# Side-chain swaps in a nanobody against an aphid zinc-finger protein

The surface covered by this nanobody combines two helical stretches with neighbouring strand and loop residues, mixing nonpolar side chains with polar and charged ones. It belongs to a SPIN-DOC-like zinc-finger domain-containing protein from Aphidinae. All structures and effects on binding described here are computational predictions, not measurements.

Target sequence, possibly one domain of the protein: MNVSKKRKIDSECRVFQHKWINQYFVIENKGKVMCLVCRELISVLKEYNIKWHYESKHKVKYDSLYGQLREIEVNKLQ

Starting nanobody: QVQLVESGGGLVQAGGSLRLSCAASGRDISIYSMAWFRQAPGKEREFVAAVSWDGRTEYADSVKGRFTISRDNAKNTVFLQMNSLKPEDTAVYYCAALLVSTRLRSREYYNYWGQGTQVTVSS

The two are predicted to dock like this:
């Protein structure tokens, strides 16, 4: 088993991705992820958990916002 | 929330230089695109320069080659180095923060603004 490969994978799983802000209406601050819509903290810094929160709680309302309208809404909610 | 405080403004002769600082607090600026805008009396607030969260820069044509924007995420600070200053650069300079957008020049996307710092360039 390659130790370098394992460390790289762990780092990528724990690194907040800026694209998630627009995709899932979340921000990262001081190592914590917060939903901009409901203000709940998402305990695991992984896309699966962040996506699940959005899809289960906010998808119906927010998937209709796209492009510049979605960006405006993200910026308003912060 | 993000709070932004500008400093470094003042009176300078044409051809001179100033360095503006924008200290951010409340949140880490690493996820924000940051910009400088300016407003002269009786004029609309206009775009000056921006640096995106991933480090890309944009400049208004009127300041290209003279001004340099930079960011230091570890210090939570953004800078504007202004060289070869002209009387038309006289304005209040505002720091602003933007979370998402490819339109860094568009004032309406910025939700966090500083109180401004006055720059006066005498001839």
């Amino acid at each position: 088993m390659n130790v370098s490969k394992k460390r790289k994978i762990d780092s990528e799983c724990r690194v907040f991705q800026h694209k998630w802000i627009n995709q899932y209406f979340v921000i990262e601050n001081k190592g914590k992820v917060m939903c901009l819509v409901c203000r709940e903290l998402i305990s695991v810094l992984k896309e699966y958990n962040i996506k699940w929160h959005y899809e289960s709680k906010h998808k119906v309302k927010y998937d209709s916002l796209y492009g510049q309208l979605r960006e405006i809404e993200v910026n308003k909610l912060q | 929330q993000v709070q932004l405080v500008e400093s470094g403004g003042g009176l300078v002769q044409a051809g001179g230089s100033l360095r503006l600082s924008c200290a951010a607090s409340g949140r880490d600026i690493s996820i924000y695109s940051m910009a400088w805008f300016r407003q002269a009396p009786g004029k609309e607030r206009e775009f000056v320069a921006a640096v995106s969260w991933d480090g890309r820069t944009e400049y208004a044509d009127s300041v290209k080659g003279r001004f340099t924007i930079s960011r230091d995420n570890a210090k939570n600070t953004v800078f504007l180095q202004m060289n070869s200053l002209k009387p038309e650069d006289t304005a209040v300079y505002y720091c602003a923060a933007l979370l998402v957008s490819t339109r860094l020049r568009s004032r309406e996307y910025y939700n966090y603004w500083g109180q401004g710092t006055q720059v006066t360039v005498s001839s």

Numbering runs sequentially along each chain and follows no antibody scheme. In the starting model, the binder's CDR1 loop lies against target I27 and N29, CDR2 meets target H18, and CDR3 reaches from target I21 to the Q68–Q78 stretch. Every swap is in the binder, and each mutant is compared with its parent, the best design so far.

## N111P

N111P seems not to matter for predicted binding, and the parent stays. Proline packs against target N75 in the CDR3 spot where asparagine did, suggesting that this contact does not need an amide.

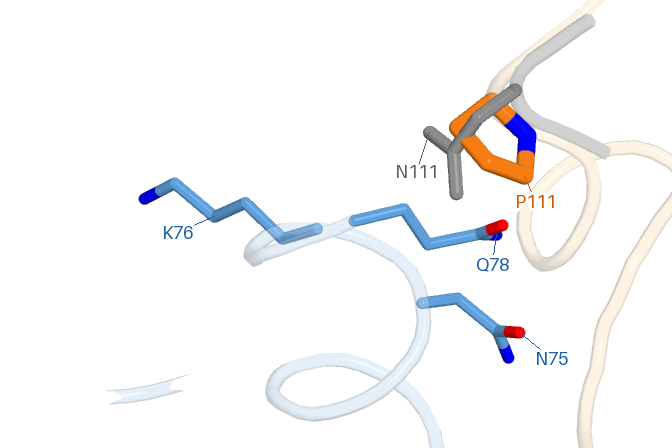
N111P near target N75, K76 and Q78, with the old side chain gray, the new one orange and target residues blue. These views use one predicted model apiece and draw its polar contacts as dashes; the text counts only contacts that most of the models share.

## G26T + Y112W

Between G26T + Y112W and the parent, the predicted advantage goes heavily to the parent. Binder G26 in CDR1 grazes target N29, and Y112 in CDR3 rests on target Q78, but the mutant cannot be placed reliably. Either lost glycine flexibility or the larger ring could be responsible.

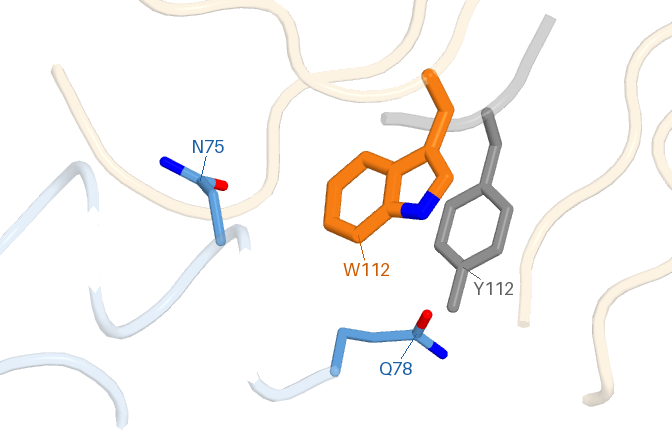
Y112W near target N75 and Q78.

## L99M + T102F

According to the prediction, L99M + T102F binds far worse than the parent. Binder L99 packs against target I21, I27 and Q78, while its backbone hydrogen-bonds to target H18 and N75. Binder T102 only brushes target E71. No dependable pose emerges, perhaps because flexible methionine fits less well than branched leucine, though the bulky phenylalanine may also interfere.

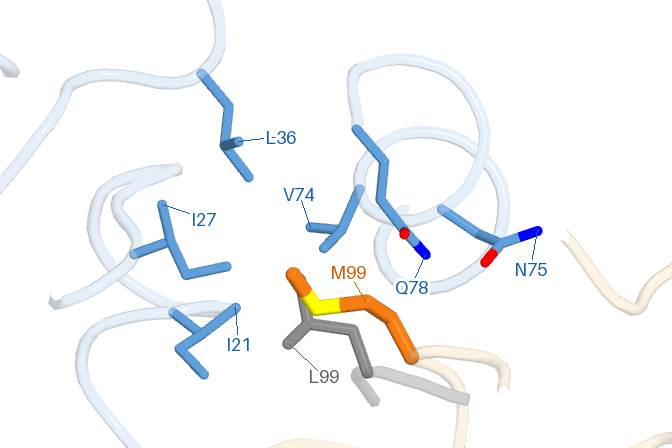
L99M among target I21, I27, L36, V74, N75 and Q78.

## G26A + R103F

G26A + R103F is a setback for modelled binding. Binder A26 hardly meets target N29, like the glycine, while F103 in CDR3 keeps arginine's contact with target Q68 and adds I72. Elsewhere, binder I31 and N111 gain contacts, but R27 leaves target I27 and Y32 loses its hydrogen bond to target Q78. These CDR1 losses may outweigh the gains.

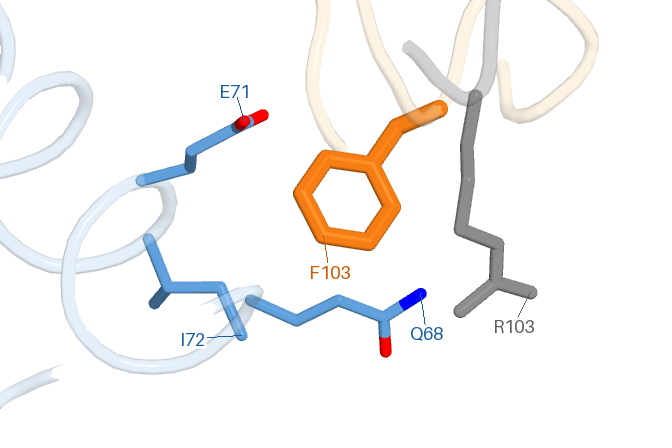
R103F beside target Q68, E71 and I72.

## L98N

Swap in L98N and the nanobody is expected to be a much weaker binder. L98 in CDR3 scarcely reaches target N75, yet the mutant has no reliable pose. Target contacts do not explain this, and the leucine may instead support the loop's shape.

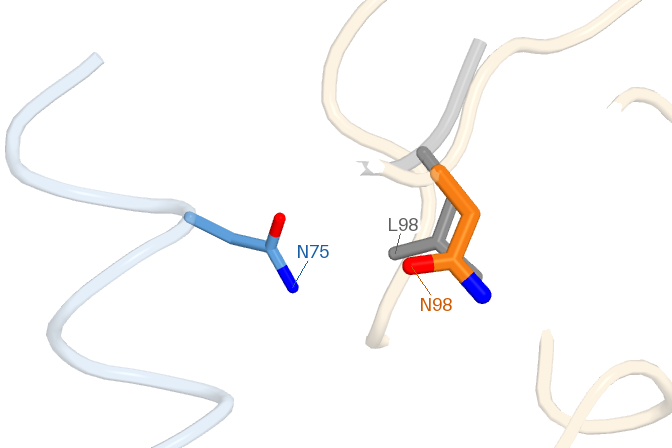
L98N near target N75.

## V100F + E108M

With V100F + E108M, the predicted hold on the target is stronger, and this mutant becomes the parent. Like the valine, binder F100 contacts target I21 and E71 and makes a backbone hydrogen bond to target N75. It gives up target V74 but reaches H18 and N22. Also in CDR3, M108 packs on target I72, where glutamate had no steady contact. Methionine suits that nonpolar partner, although either swap could account for the gain.

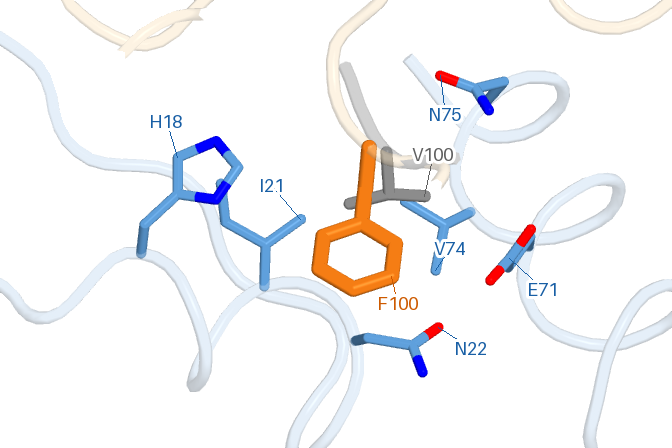
V100F among target H18, I21, N22, E71, V74 and N75.

## L98N

On the new parent, L98N seems to hurt predicted binding severely. The leucine's contact with target N75 is still marginal, and the pose again becomes uncertain, consistent with a structural role.

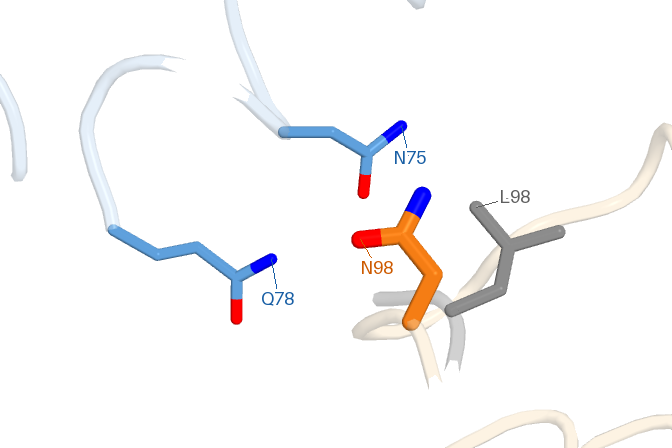
L98N laid onto the parent's pose, near target N75 and Q78.

## I31V + Y32W

For I31V + Y32W, the computed comparison strongly favors the parent. In CDR1, I31 packs on target I27 and hydrogen-bonds through its backbone to target H18, while Y32 hydrogen-bonds to target Q78. The mutant has no trustworthy placement. Valine shortens the nonpolar contact and tryptophan removes the hydroxyl, and either might matter.

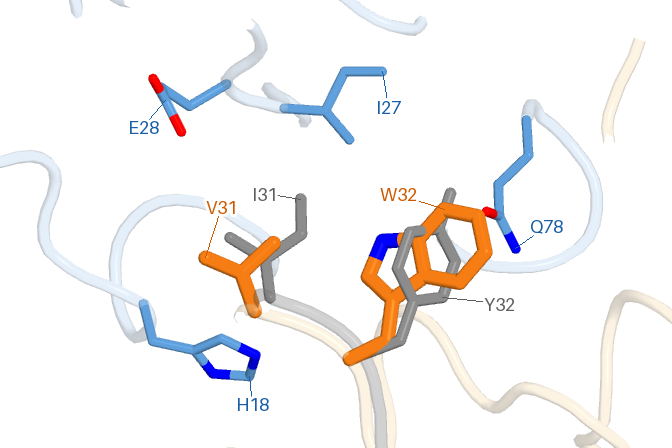
I31V + Y32W laid onto the parent's pose, near target H18, I27, E28 and Q78.

## R27S + D28N

R27S + D28N is predicted to bind far worse than the parent. Binder R27 lies against target I27, close to the like charge of target R39, and binder D28 skims target N29. Neither replacement keeps a steady contact. Serine removes the possible repulsion but probably lacks the reach for packing.

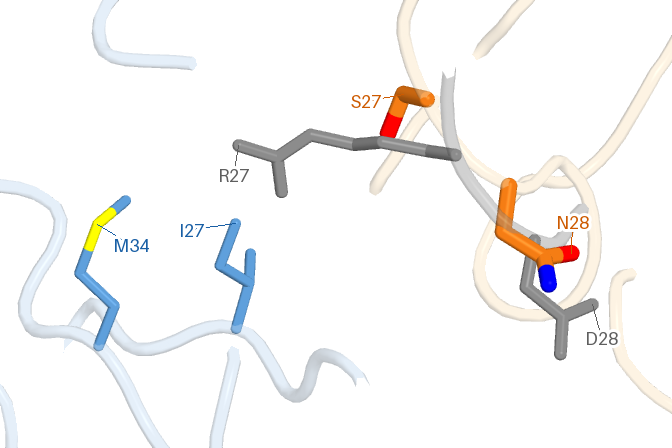
R27S + D28N near target I27 and M34.

## Y112L

Introduced into this binder, Y112L is a predicted improvement and is carried forward. Leucine packs on target Q78 as tyrosine did, and binder T102 gains a backbone hydrogen bond to target E71. The smaller side chain may let CDR3 settle more favorably.

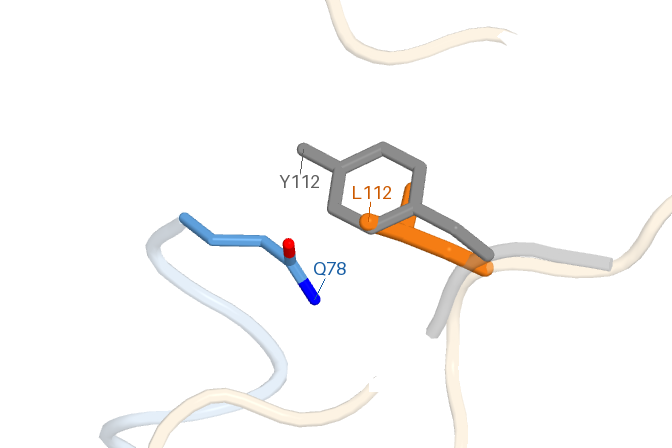
Y112L beside target Q78.

## R27F

Swapping in R27F gives a much weaker binder in the model. The pose becomes unreliable, even though the charge near target R39 is gone. A rigid ring apparently cannot stand in for arginine against target I27.

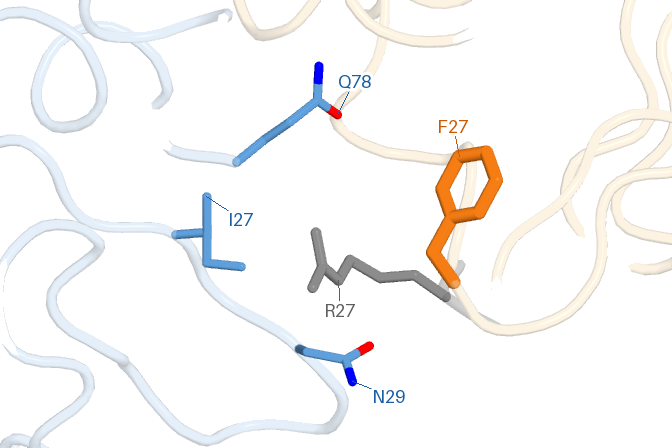
R27F laid onto the parent's pose, near target I27, N29 and Q78.

## F100Y + T102H

In the F100Y + T102H mutant, the computed grip is far weaker. Binder F100 fills the space by target H18, I21, N22 and E71, and T102 now hydrogen-bonds to target E71 through both backbone and side chain. The mutant's placement is uncertain. An added hydroxyl could crowd the first site, or histidine could disrupt the second.

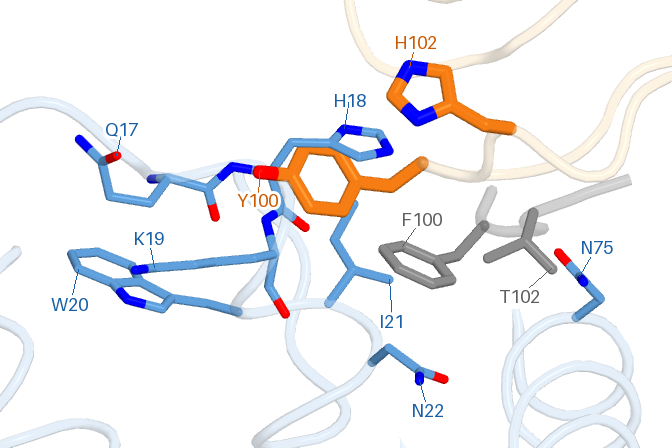
F100Y + T102H laid onto the parent's pose, near target H18, I21, N22 and N75.

## R27M

R27M appears to hurt predicted binding badly. Methionine could in principle mimic arginine's aliphatic stem against target I27, yet no convincing pose results. Arginine's charged end may therefore contribute something that the contacts do not reveal.

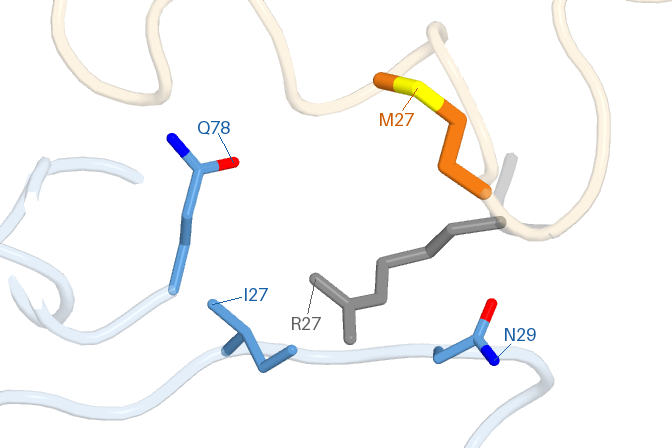
R27M laid onto the parent's pose, near target I27, N29 and Q78.

## W53Y

Against W53Y, the parent has a large predicted advantage. Tryptophan in CDR2 packs on target H18, whereas tyrosine makes no lasting contact. Binder L99 also loses its backbone bond to target H18, and F100 leaves target N22 and E71. New contacts, including a salt bridge from binder R103 to target E71, do not compensate. The larger ring probably steadies this side of the interface.

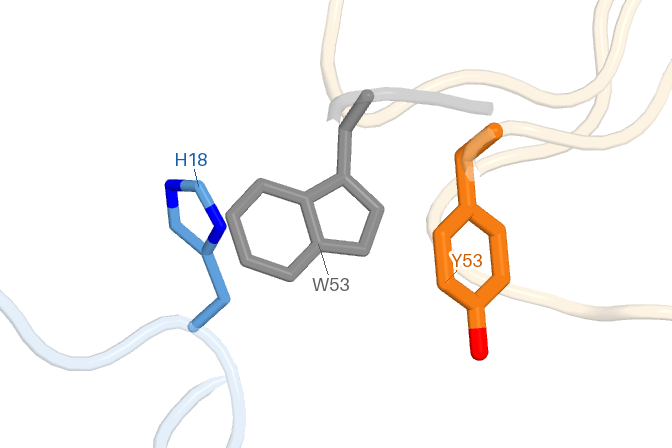
W53Y near target H18.

## E58D + F100V

According to the prediction, E58D + F100V binds better than the parent, which it replaces. Position 58 in CDR2 has no steady target contact with either acid. The restored V100 gives up target H18 but keeps I21, N22, E71 and the backbone bond to N75. Binder R27 and D28 engage target N29 and L99 reaches target V74, while S101 loses its hydrogen bond to target E71. Valine may allow closer seating, but an indirect effect of D58 cannot be excluded.

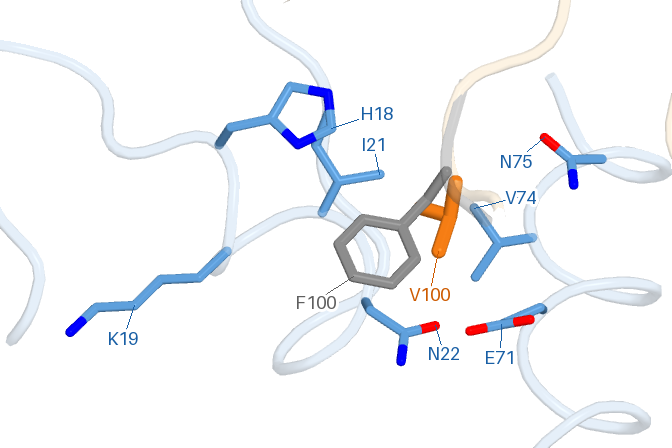
F100V among target H18, I21, N22, E71, V74 and N75.

## L99Q

L99Q is a major setback for computed binding. Leucine sits against target I21, I27, V74 and Q78, and with glutamine the complex cannot be placed reliably. A polar amide probably suits this largely nonpolar patch poorly.

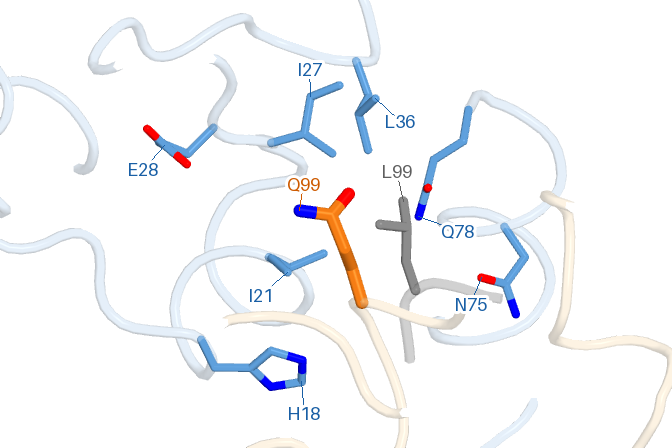
L99Q among target H18, I21, I27, L36, N75 and Q78.

## V100F + N111P

Swap in V100F + N111P and the expected result is a far weaker binder. F100 regains target H18 and binder S101 again bonds to target E71, but the CDR1 contacts with target N29 and the L99 contact with target V74 disappear. Binder N111 now hydrogen-bonds to the backbone of target K76, which proline cannot do, and P111 packs on target N75 and Q78 instead. Both swaps were tolerated earlier, so their cost seems to depend on context.

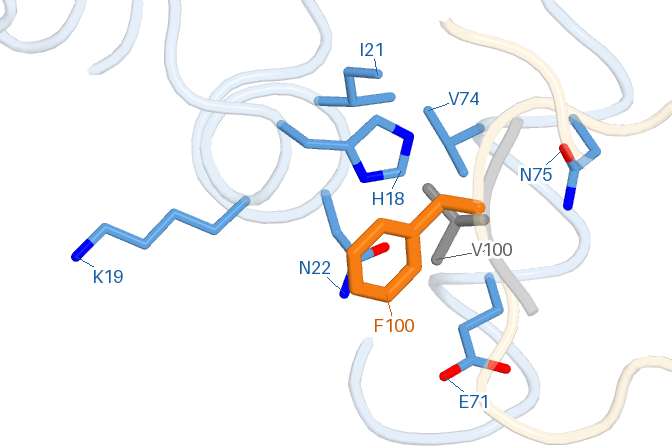
V100F among target H18, I21, N22, E71, V74 and N75.

## L98N + V100F

With L98N + V100F, the modelled hold is much weaker. Binder L98 only grazes target N75 and Q78, while V100 packs on target I21, N22 and E71. The mutant has no dependable pose, as with L98N alone, so the phenylalanine's share is unclear.

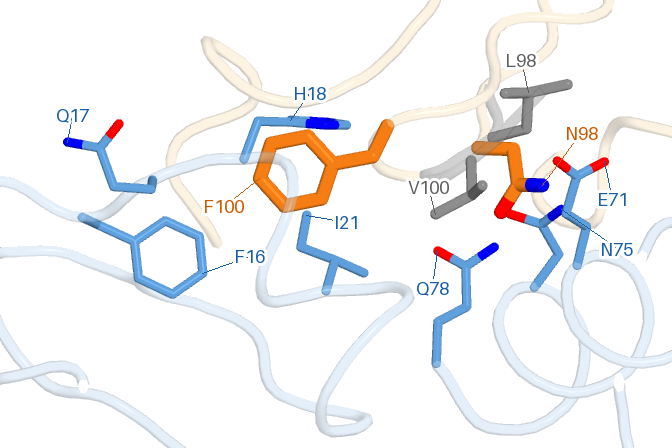
L98N + V100F laid onto the parent's pose, near target H18, I21, E71, N75 and Q78.

## D28E + L98N

D28E + L98N seems to hurt predicted binding greatly. Binder E28 keeps the backbone bond to target N29 and adds packing and a hydrogen bond at target K30. Binder N98 hydrogen-bonds to target N75, and V100 gains target V74. These added contacts do not explain the decline, which fits the idea that leucine at 98 supports the loop.

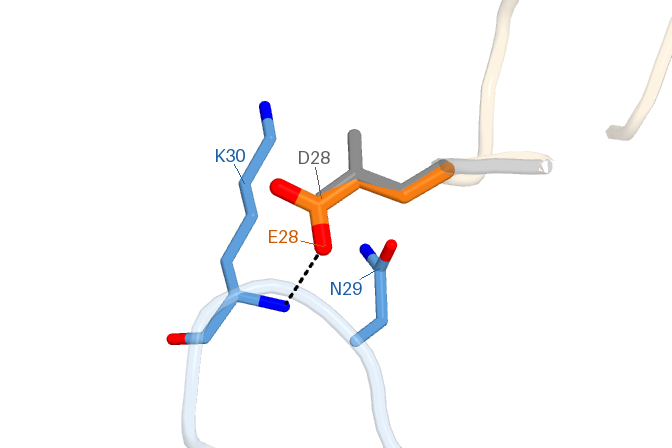
D28E beside target N29 and K30.

## Final design

The best design carries E58D + E108M + Y112L, with position 100 back at valine. Its interface is modelled with confidence, and it is predicted to bind far better than the starting nanobody.

Final sequence: QVQLVESGGGLVQAGGSLRLSCAASGRDISIYSMAWFRQAPGKEREFVAAVSWDGRTDYADSVKGRFTISRDNAKNTVFLQMNSLKPEDTAVYYCAALLVSTRLRSRMYYNLWGQGTQVTVSS

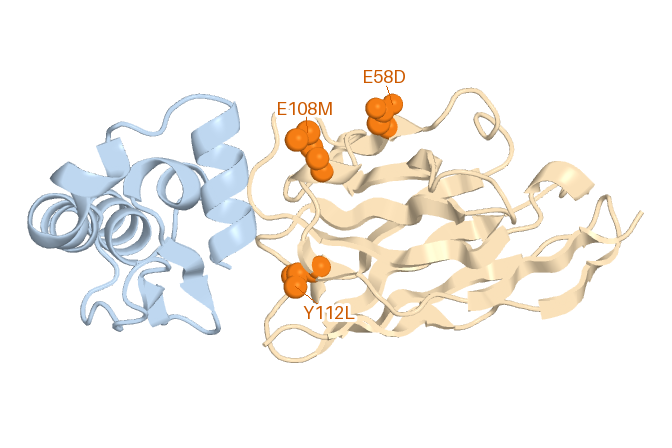
The final complex, with the target pale blue, the binder pale orange and side chains that differ from the start as orange spheres.

## What the target wants from a binder

The predictions favor a nonpolar CDR3 core, with binder L99 against target I21, I27 and V74 and a compact V100 beside it. Their backbones supply hydrogen bonds to target H18 and N75. Further along, leucine is preferred to tyrosine at binder position 112 against target Q78. The best design also places M108 on target I72, Y109 along target Q68, E71 and I72, and N111 against target K76, although their individual contributions are not established.

In the other loops, the predictions favor the large ring of binder W53 on target H18 and arginine at binder position 27, despite nearby target R39. Binder D28, I31 and Y32 complete the contacts with target N29, I27 and Q78, respectively.

The clearest swaps to avoid are the polar L98N and L99Q, the smaller ring of W53Y, and the nonpolar R27F and R27M. Added bulk at binder positions 26, 32, 102 and 103 is also suspect, though it appears only in paired swaps. Extra contacts alone do not ensure better predicted binding, and a residue that hardly meets the target can still matter greatly.